Client: How does a binder grip a site where an aspartate, several basic side chains and small nonpolar patches lie close together? The target is a bacterial Ada DNA repair metal-binding domain-containing protein, and the binder is a nanobody, numbered sequentially along its chain.

Target: MTSPDPTPKLYQLVGPDGTRYSSPDKGTLGGYRKERRYGRLDCKAARRALATGRGYEQQRVFFADEAAAIAAGYRPCAVCMPEAYKAWKTKG

Starting nanobody: QVQLQESGGGLVQAGGSLRLSCAASGNISSDYQTGWYRQAPGKERELVAGINFRGIIFYADSVKGRFTISRDNAKNTVYLQMNSLKPEDTAVYYCAVREYDTSQPYRFYSYWGQGTQVTVSS

This is the structural model for those sequences.
Amino acid sequence: MTSPDPTPKLYQLVGPDGTRYSSPDKGTLGGYRKERRYGRLDCKAARRALATGRGYEQQRVFFADEAAAIAAGYRPCAVCMPEAYKAWKTKG
Amino acid sequence: QVQLQESGGGLVQAGGSLRLSCAASGNISSDYQTGWYRQAPGKERELVAGINFRGIIFYADSVKGRFTISRDNAKNTVYLQMNSLKPEDTAVYYCAVREYDTSQPYRFYSYWGQGTQVTVSS
């Protein structure tokens, strides 16, 4: 069951209070902390930003779930989560 | 800048209730996040409940349905109502306030109270 890899990949996640922590689990959502935006891991806009290498990766974070992202004060990405974004805008 | 004073801790029987208060000297505005943390001996400090700067409330799974966080901005005070207490809730409870950095909004400064002991006997 346990992998023999002695140095597992660690991701930077953001908890519900906005603090970062390291985890071997990537989580289910990605984030961009400079604008406090969260979205799907497969978001094409996020993948384009990562490919440009213009500092996006240094601000890239992850969330265990949407509840954590919302509690941390992040807003949903209008590109990959348009319904969540619409609801966020309406509720204020 | 912001100083925090917790109160309301003590010894209580399992099943009982306590209400913690955190009074702030300074303005707790919509630009601040507030929260309650706890640390049991030999454990890491964990977030119990929080209110973000948009007013969204978070609870740890271990306290959902039993604990209620609230905020009285007129009194600069944050409360934690703790009901149905269990021995595993025994810990030092800390109030925290987080102020975002105006130049880099993804960074923030944290202010902590000194903590209040909560002991739940079985």

Consultant: It has to cover the nonpolar surface while giving partners to the polar groups it takes out of water. All structures and shifts in binding here are computed, and none is confirmed by measurement. Each trial modifies the incumbent, the best design so far, and is compared with it.

Client: The first trial is Tyr106Leu, in CDR3. The tyrosine rests against the target's Arg33, Lys34 and Gln59. What happens?

Consultant: The variant ranks far worse, and no reliable binding arrangement emerges. This design may depend on a broad ring lying along those long polar side chains.

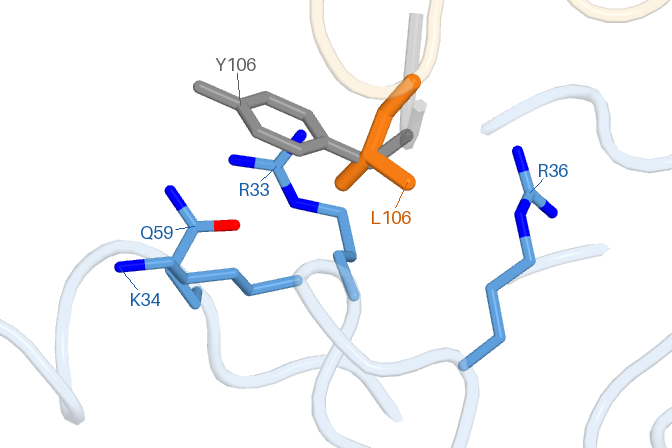
Tyr106Leu, with the old side chain gray, the new one orange, and target Arg33, Lys34, Arg36 and Gln59 blue. Only one of the repeated predictions is pictured each time, with dashes for its possible hydrogen bonds; the description keeps to bonds found in a majority of the models.

Client: Arg98, also in CDR3, forms a salt bridge with target Asp17. What does Arg98Leu do?

Consultant: It is predicted to weaken binding greatly, and the nanobody cannot be placed with confidence. Leucine has no charge, so it probably leaves the carboxylate short of a partner.

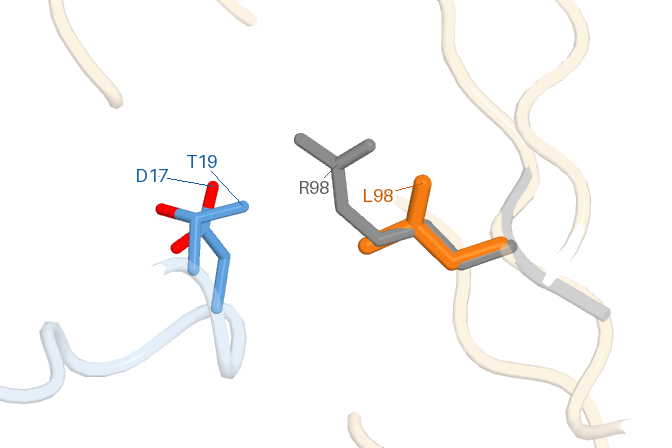
Arg98Leu overlaid on the earlier pose, beside target Asp17 and Thr19.

Client: And Gln33Thr in CDR1? The glutamine hydrogen bonds to the backbone of target Asp17.

Consultant: It ranks about the same and is not kept. Threonine makes no lasting contact, which suggests that the glutamine's bond contributes little.

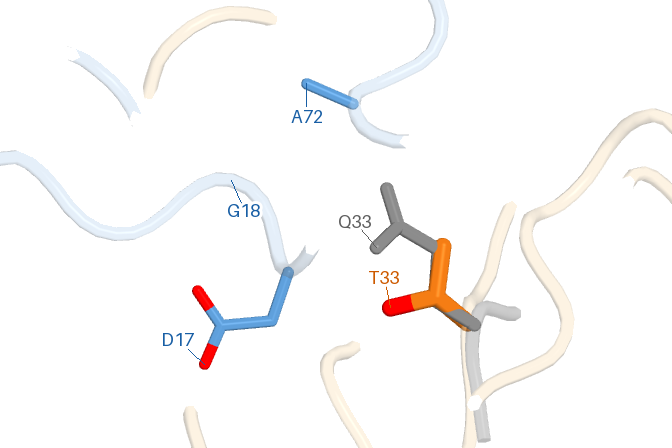
Gln33Thr near target Asp17, Gly18 and Ala72.

Client: Next is Asn52Phe with Tyr106Phe. Asn52, in CDR2, touches target Ala71 and hydrogen bonds to the backbone there and at Ile70. Tyr106 lies against target Arg33, Lys34 and Gln59.

Consultant: This is expected to be a weaker binder. Phe52 meets target Pro16, Asp17 and Ala71, while Phe106 only grazes Lys34 and Arg36. Binder Arg54 gains contact with target Gly92, but the binder loses Arg98's salt bridge, Gln33's hydrogen bond and Phe53's contact with target Arg36. The lost polar pairings may be the cost, though neither change can be blamed alone.

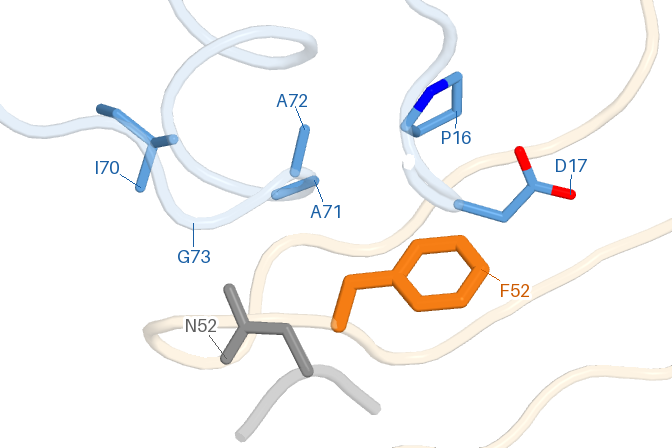
Asn52Phe among target Pro16, Asp17, Ile70 and Ala71.

Client: What about Pro105Val? The backbone of this CDR3 proline hydrogen bonds to target Arg36.

Consultant: It ranks worse, with no dependable pose. Valine has the same backbone carbonyl, so proline's contribution is perhaps to hold the loop in shape.

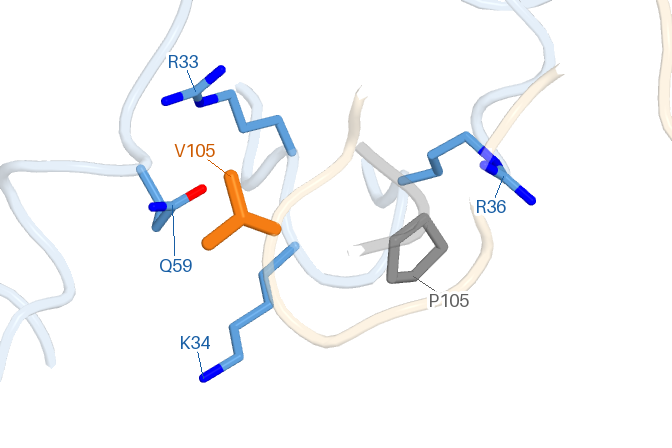
Pro105Val overlaid on the earlier pose, near target Arg33, Lys34, Arg36 and Gln59.

Client: How does Arg98Tyr fare, replacing the arginine paired with target Asp17?

Consultant: Binding is predicted to be much weaker, and the placement is uncertain. Tyrosine can donate a hydrogen bond but is neutral like leucine, so positive charge seems to matter here.

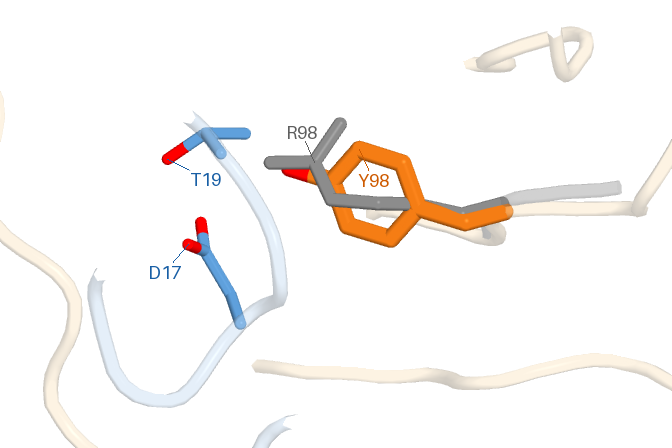
Arg98Tyr overlaid on the earlier pose, beside target Asp17 and Thr19.

Client: Phe58 in CDR2 sits against target Pro16 and Ala71. What comes of Phe58Leu?

Consultant: It ranks far worse and yields no convincing complex, so the starting design remains the incumbent. Aromatic faces stack well on proline rings, and a branched side chain probably cannot reproduce that fit.

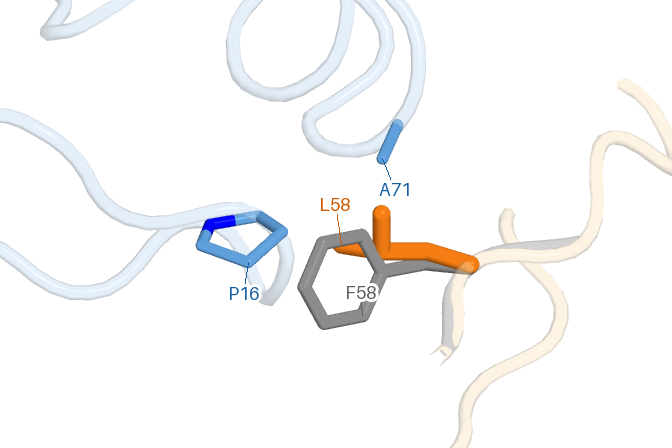
Phe58Leu overlaid on the earlier pose, with target Pro16 and Ala71.

Client: Ile56, in the same loop, touches target Ile70. What does Ile56Asp do?

Consultant: It is predicted to strengthen binding, and this variant becomes the incumbent. Asp56 still touches Ile70 and adds a salt bridge to target Lys91, the likely source of the gain. Elsewhere, binder Asp31 pairs with target Arg36, and binder Arg54 and Tyr100 hydrogen bond to the target backbone at Trp88 and Ala72, respectively. Binder Gln33 loses its hydrogen bond, and Asn52 lets go of target Ala71.

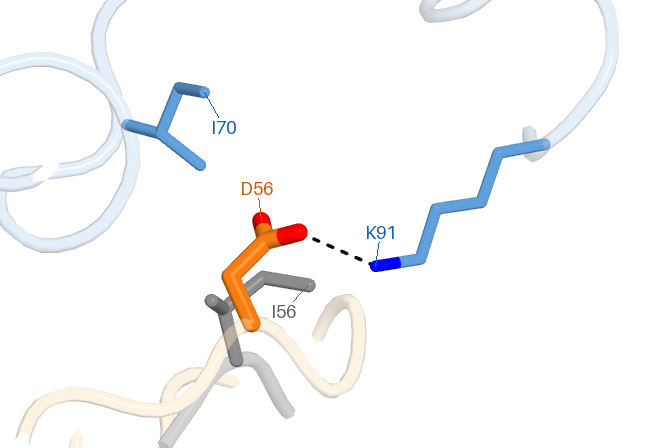
Ile56Asp beside target Ile70 and Lys91.

Client: With Asp56 carried forward, what about Tyr106Leu plus Tyr109Lys? Tyr106 now touches target Arg33 and Lys34, while its CDR3 neighbour Tyr109 has no persistent contact.

Consultant: The pair is expected to give a much weaker binder. There is no trustworthy pose to inspect, and this trial cannot separate the changes.

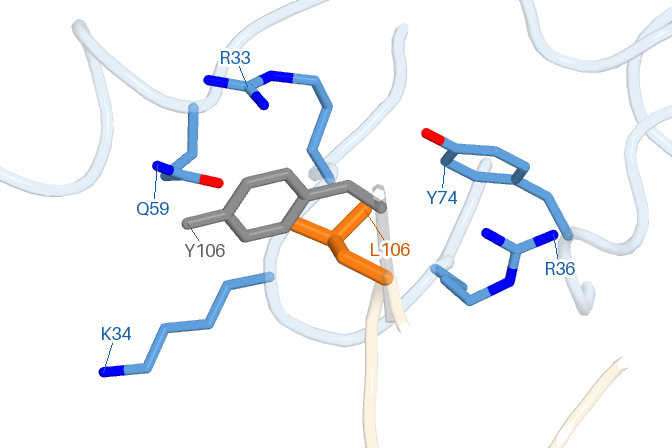
Tyr106Leu from the paired change, with target Arg33, Lys34, Arg36, Gln59 and Tyr74.

Client: And Tyr106Leu alone, replacing the ring that meets target Arg33 and Lys34?

Consultant: That also ranks far worse, again without a settled pose. The leucine is enough to cause a large drop in this incumbent, which leaves the effect of Tyr109Lys unknown.

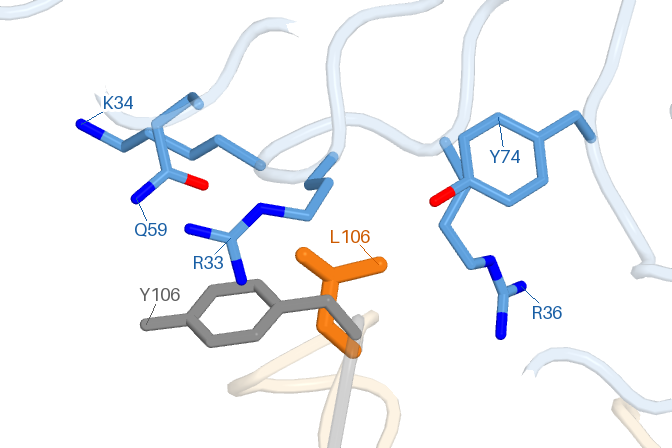
Tyr106Leu alone, with target Arg33, Lys34, Arg36, Gln59 and Tyr74.

Client: In this incumbent, Arg98 both leans on target Asp17 and pairs with its charge. How does Arg98Leu do here?

Consultant: It is predicted to weaken binding sharply, with no clear placement. The salt bridges gained elsewhere apparently cannot stand in for this one.

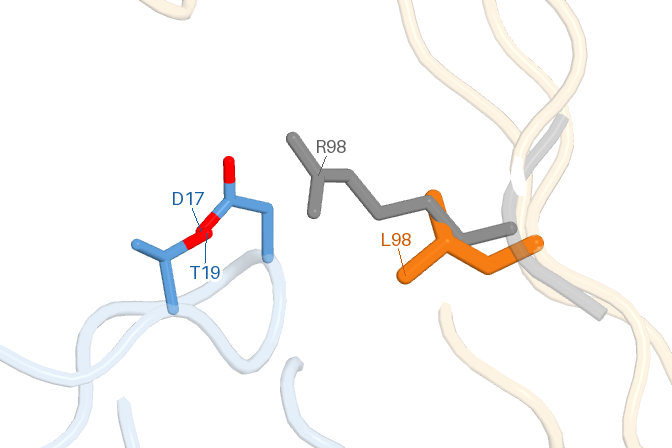
Arg98Leu overlaid on the Asp56 design's pose, near target Asp17 and Thr19.

Client: Next come Arg54His and Tyr100Asn together. Arg54, in CDR2, touches target Trp88 and Gly92 and bonds to Trp88's backbone. Tyr100, in CDR3, touches target Arg36 and bonds to Ala72's backbone.

Consultant: The variant ranks worse, and the nanobody sits differently. His54 lies against target Gln12 and Gln58, and Asn100 has no stable contact. The shorter side chains may fail to reach the old partners, but their separate effects are unresolved.

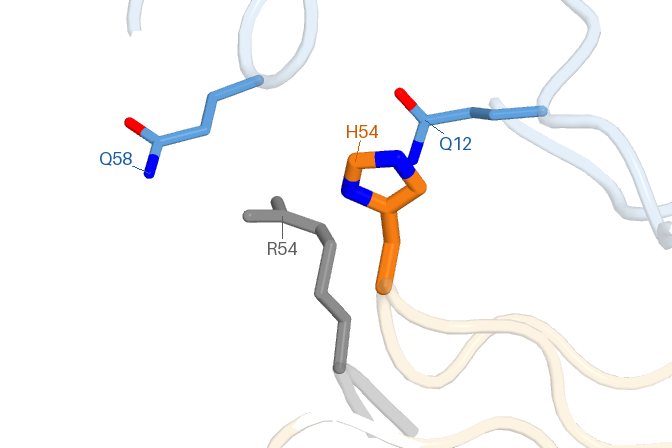
Arg54His near target Gln12 and Gln58, with the earlier binder overlaid on the variant's pose.

Client: What of Phe58Met, where the ring now rests on target Pro16?

Consultant: A much weaker binder is expected, with no reliable pose. Methionine, like leucine, is nonpolar, which supports the inference that the flat ring itself matters.

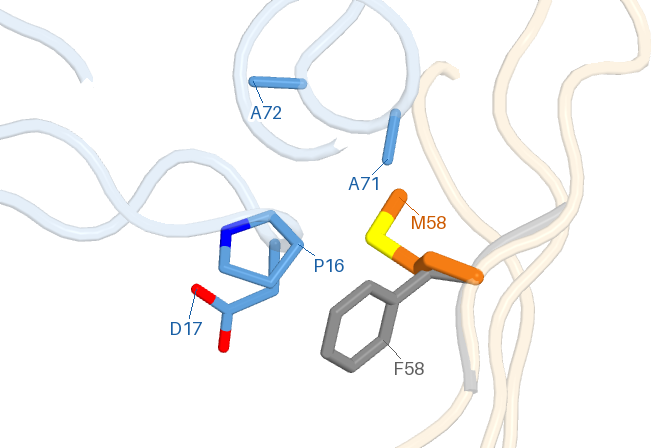
Phe58Met overlaid on the earlier pose, with target Pro16, Asp17, Ala71 and Ala72.

Client: And Arg54Tyr by itself, at the contact with target Trp88 and Gly92?

Consultant: It ranks far worse, and the complex is poorly defined. Arginine's flexible chain can lie along tryptophan while its tip bonds to the backbone, a combination that a rigid ring probably cannot manage.

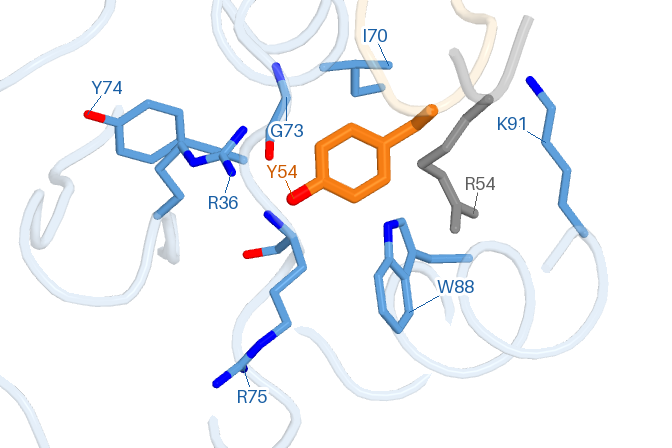
Arg54Tyr overlaid on the earlier pose, near target residues including Ile70, Trp88 and Lys91.

Client: Phe108 in CDR3 lies against target Gly18. What does Phe108Leu bring?

Consultant: It ranks better and joins Asp56 in the incumbent. Leu108 touches both Gly18 and Thr19 of the target. Binder Arg98 also reaches Thr19, and Asn52 regains its bond to the backbone of target Ala71. The smaller side chain may let CDR3 settle more snugly against this strand.

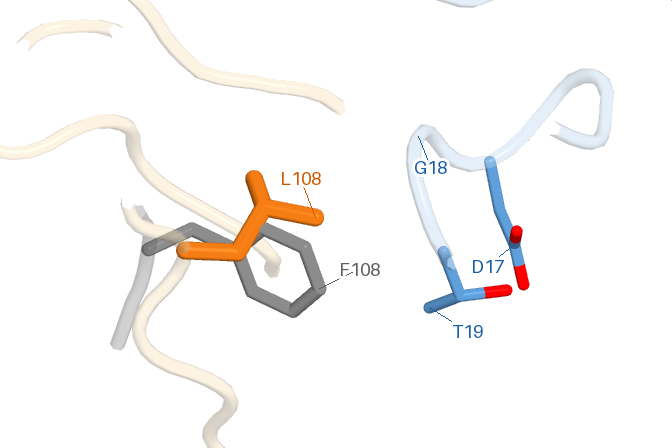
Phe108Leu beside target Asp17, Gly18 and Thr19.

Client: How about Gln33Phe with Phe53Tyr? Gln33 now touches target Asp17 and bonds to Ala71's backbone, while Phe53, in CDR2, has no consistent contact.

Consultant: Together they are predicted to strengthen binding, and both are carried forward. Phe33 covers target Pro16 and Asp17, and Tyr53 just brushes target Gly73. Another ring against the proline is a plausible reason, but neither change appears alone, so the credit belongs to the pair.

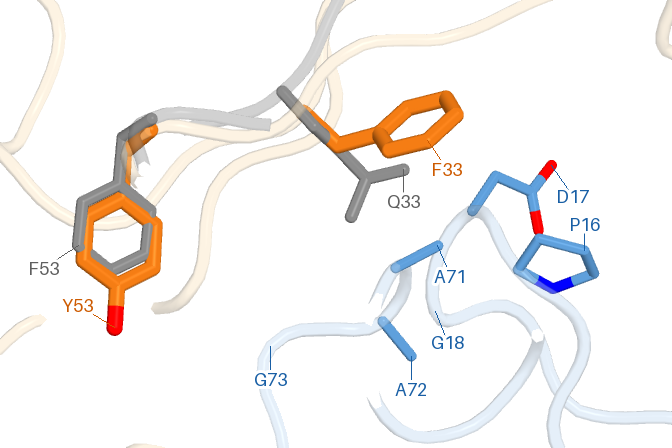
Gln33Phe and Phe53Tyr, with target residues including Pro16, Asp17, Ala71 and Gly73.

Client: In this incumbent, Tyr106 touches target Arg33, Lys34 and Gln59. What does Tyr106Leu do?

Consultant: It ranks about the same, so the incumbent stands. Leu106 keeps contact with target Arg33 and Lys34, although binder Tyr100 loses its bond to target Ala72. This change was very costly earlier. Perhaps the changes adopted since then secure the interface enough to make the ring dispensable.

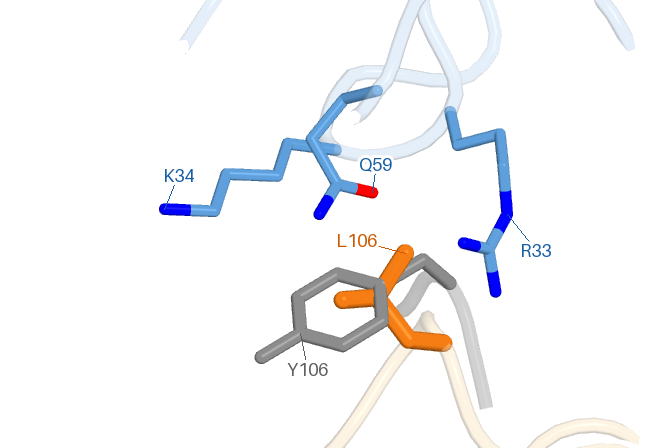
Tyr106Leu beside target Arg33, Lys34 and Gln59.

Client: Suppose Tyr32Asn accompanies Tyr106Leu? Tyr32, in CDR1, makes no sustained contact, and Tyr106 starts with the same partners.

Consultant: Predicted binding is essentially unchanged, and neither change is kept. Asn32 also finds no regular partner, Leu106 touches target Arg33 and Gln59, and Tyr100's bond to target Ala72 is again lost. Neither replaced ring seems essential in this setting.

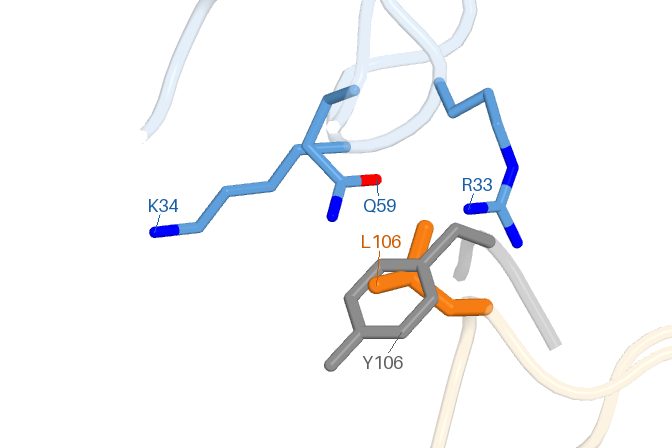
Tyr106Leu in the variant with Tyr32Asn, beside target Arg33, Lys34 and Gln59.

Client: And Thr102Gly, at a CDR3 position with no steady hold on the target?

Consultant: It ranks about level and is not adopted. Glycine makes no lasting contact either, so this side chain probably matters little to the interface.

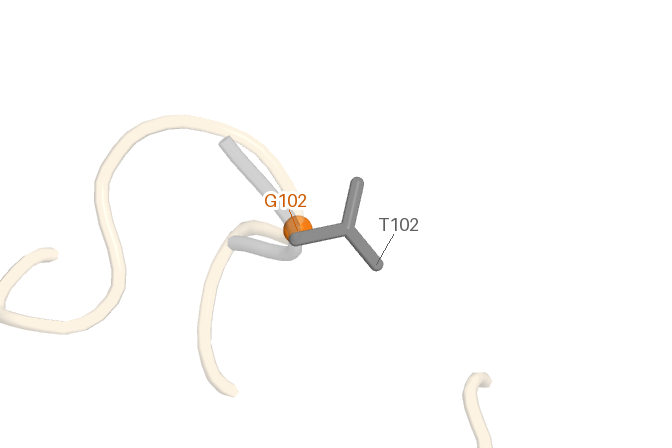
Thr102Gly, with no target residue near enough to draw.

Client: Which design is best overall?

Consultant: The one carrying Gln33Phe, Phe53Tyr, Ile56Asp and Phe108Leu. It ranks far better than the start, and its interface is predicted with confidence.

Final nanobody: QVQLQESGGGLVQAGGSLRLSCAASGNISSDYFTGWYRQAPGKERELVAGINYRGDIFYADSVKGRFTISRDNAKNTVYLQMNSLKPEDTAVYYCAVREYDTSQPYRLYSYWGQGTQVTVSS

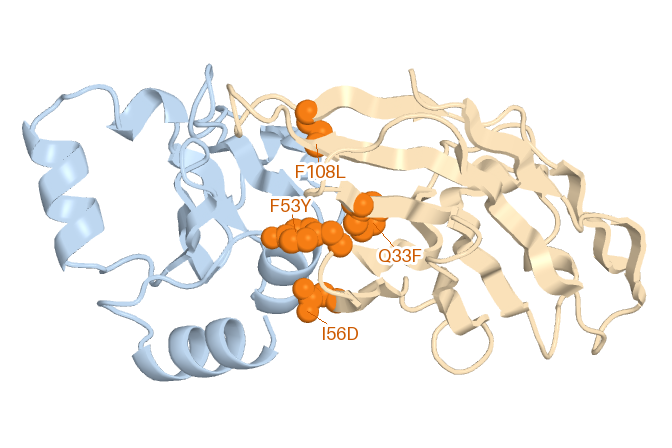
The whole final complex, with the target pale blue, the binder pale orange and the changed side chains as orange spheres.

Client: So what does this target want from a binder?

Consultant: The predictions favor a close hold on the target's Pro16 and Asp17. For the aspartate, that means arginine at binder position 98, accompanied by a hydrogen bond from framework Tyr37. For the proline, it means an aromatic ring at 58, with framework Leu47 alongside. Phe33 covers the same loop and is favored together with Tyr53, while leucine at 108 suits the adjoining target Gly18 and Thr19.

Along the target's helices, they favor arginine at 54 against Trp88, aspartate at 56 within reach of Lys91 and, more tentatively, asparagine at 52 to bond with the backbone. Binder Asp31 and Tyr100 meet target Arg36, and proline at 105 is preferred to valine.

They argue against neutral replacements at 98, nonaromatic ones at 58 and tyrosine at 54. Tyrosine is the safer choice at 106, since leucine is tolerated there only once the rest of the interface has reached its final form.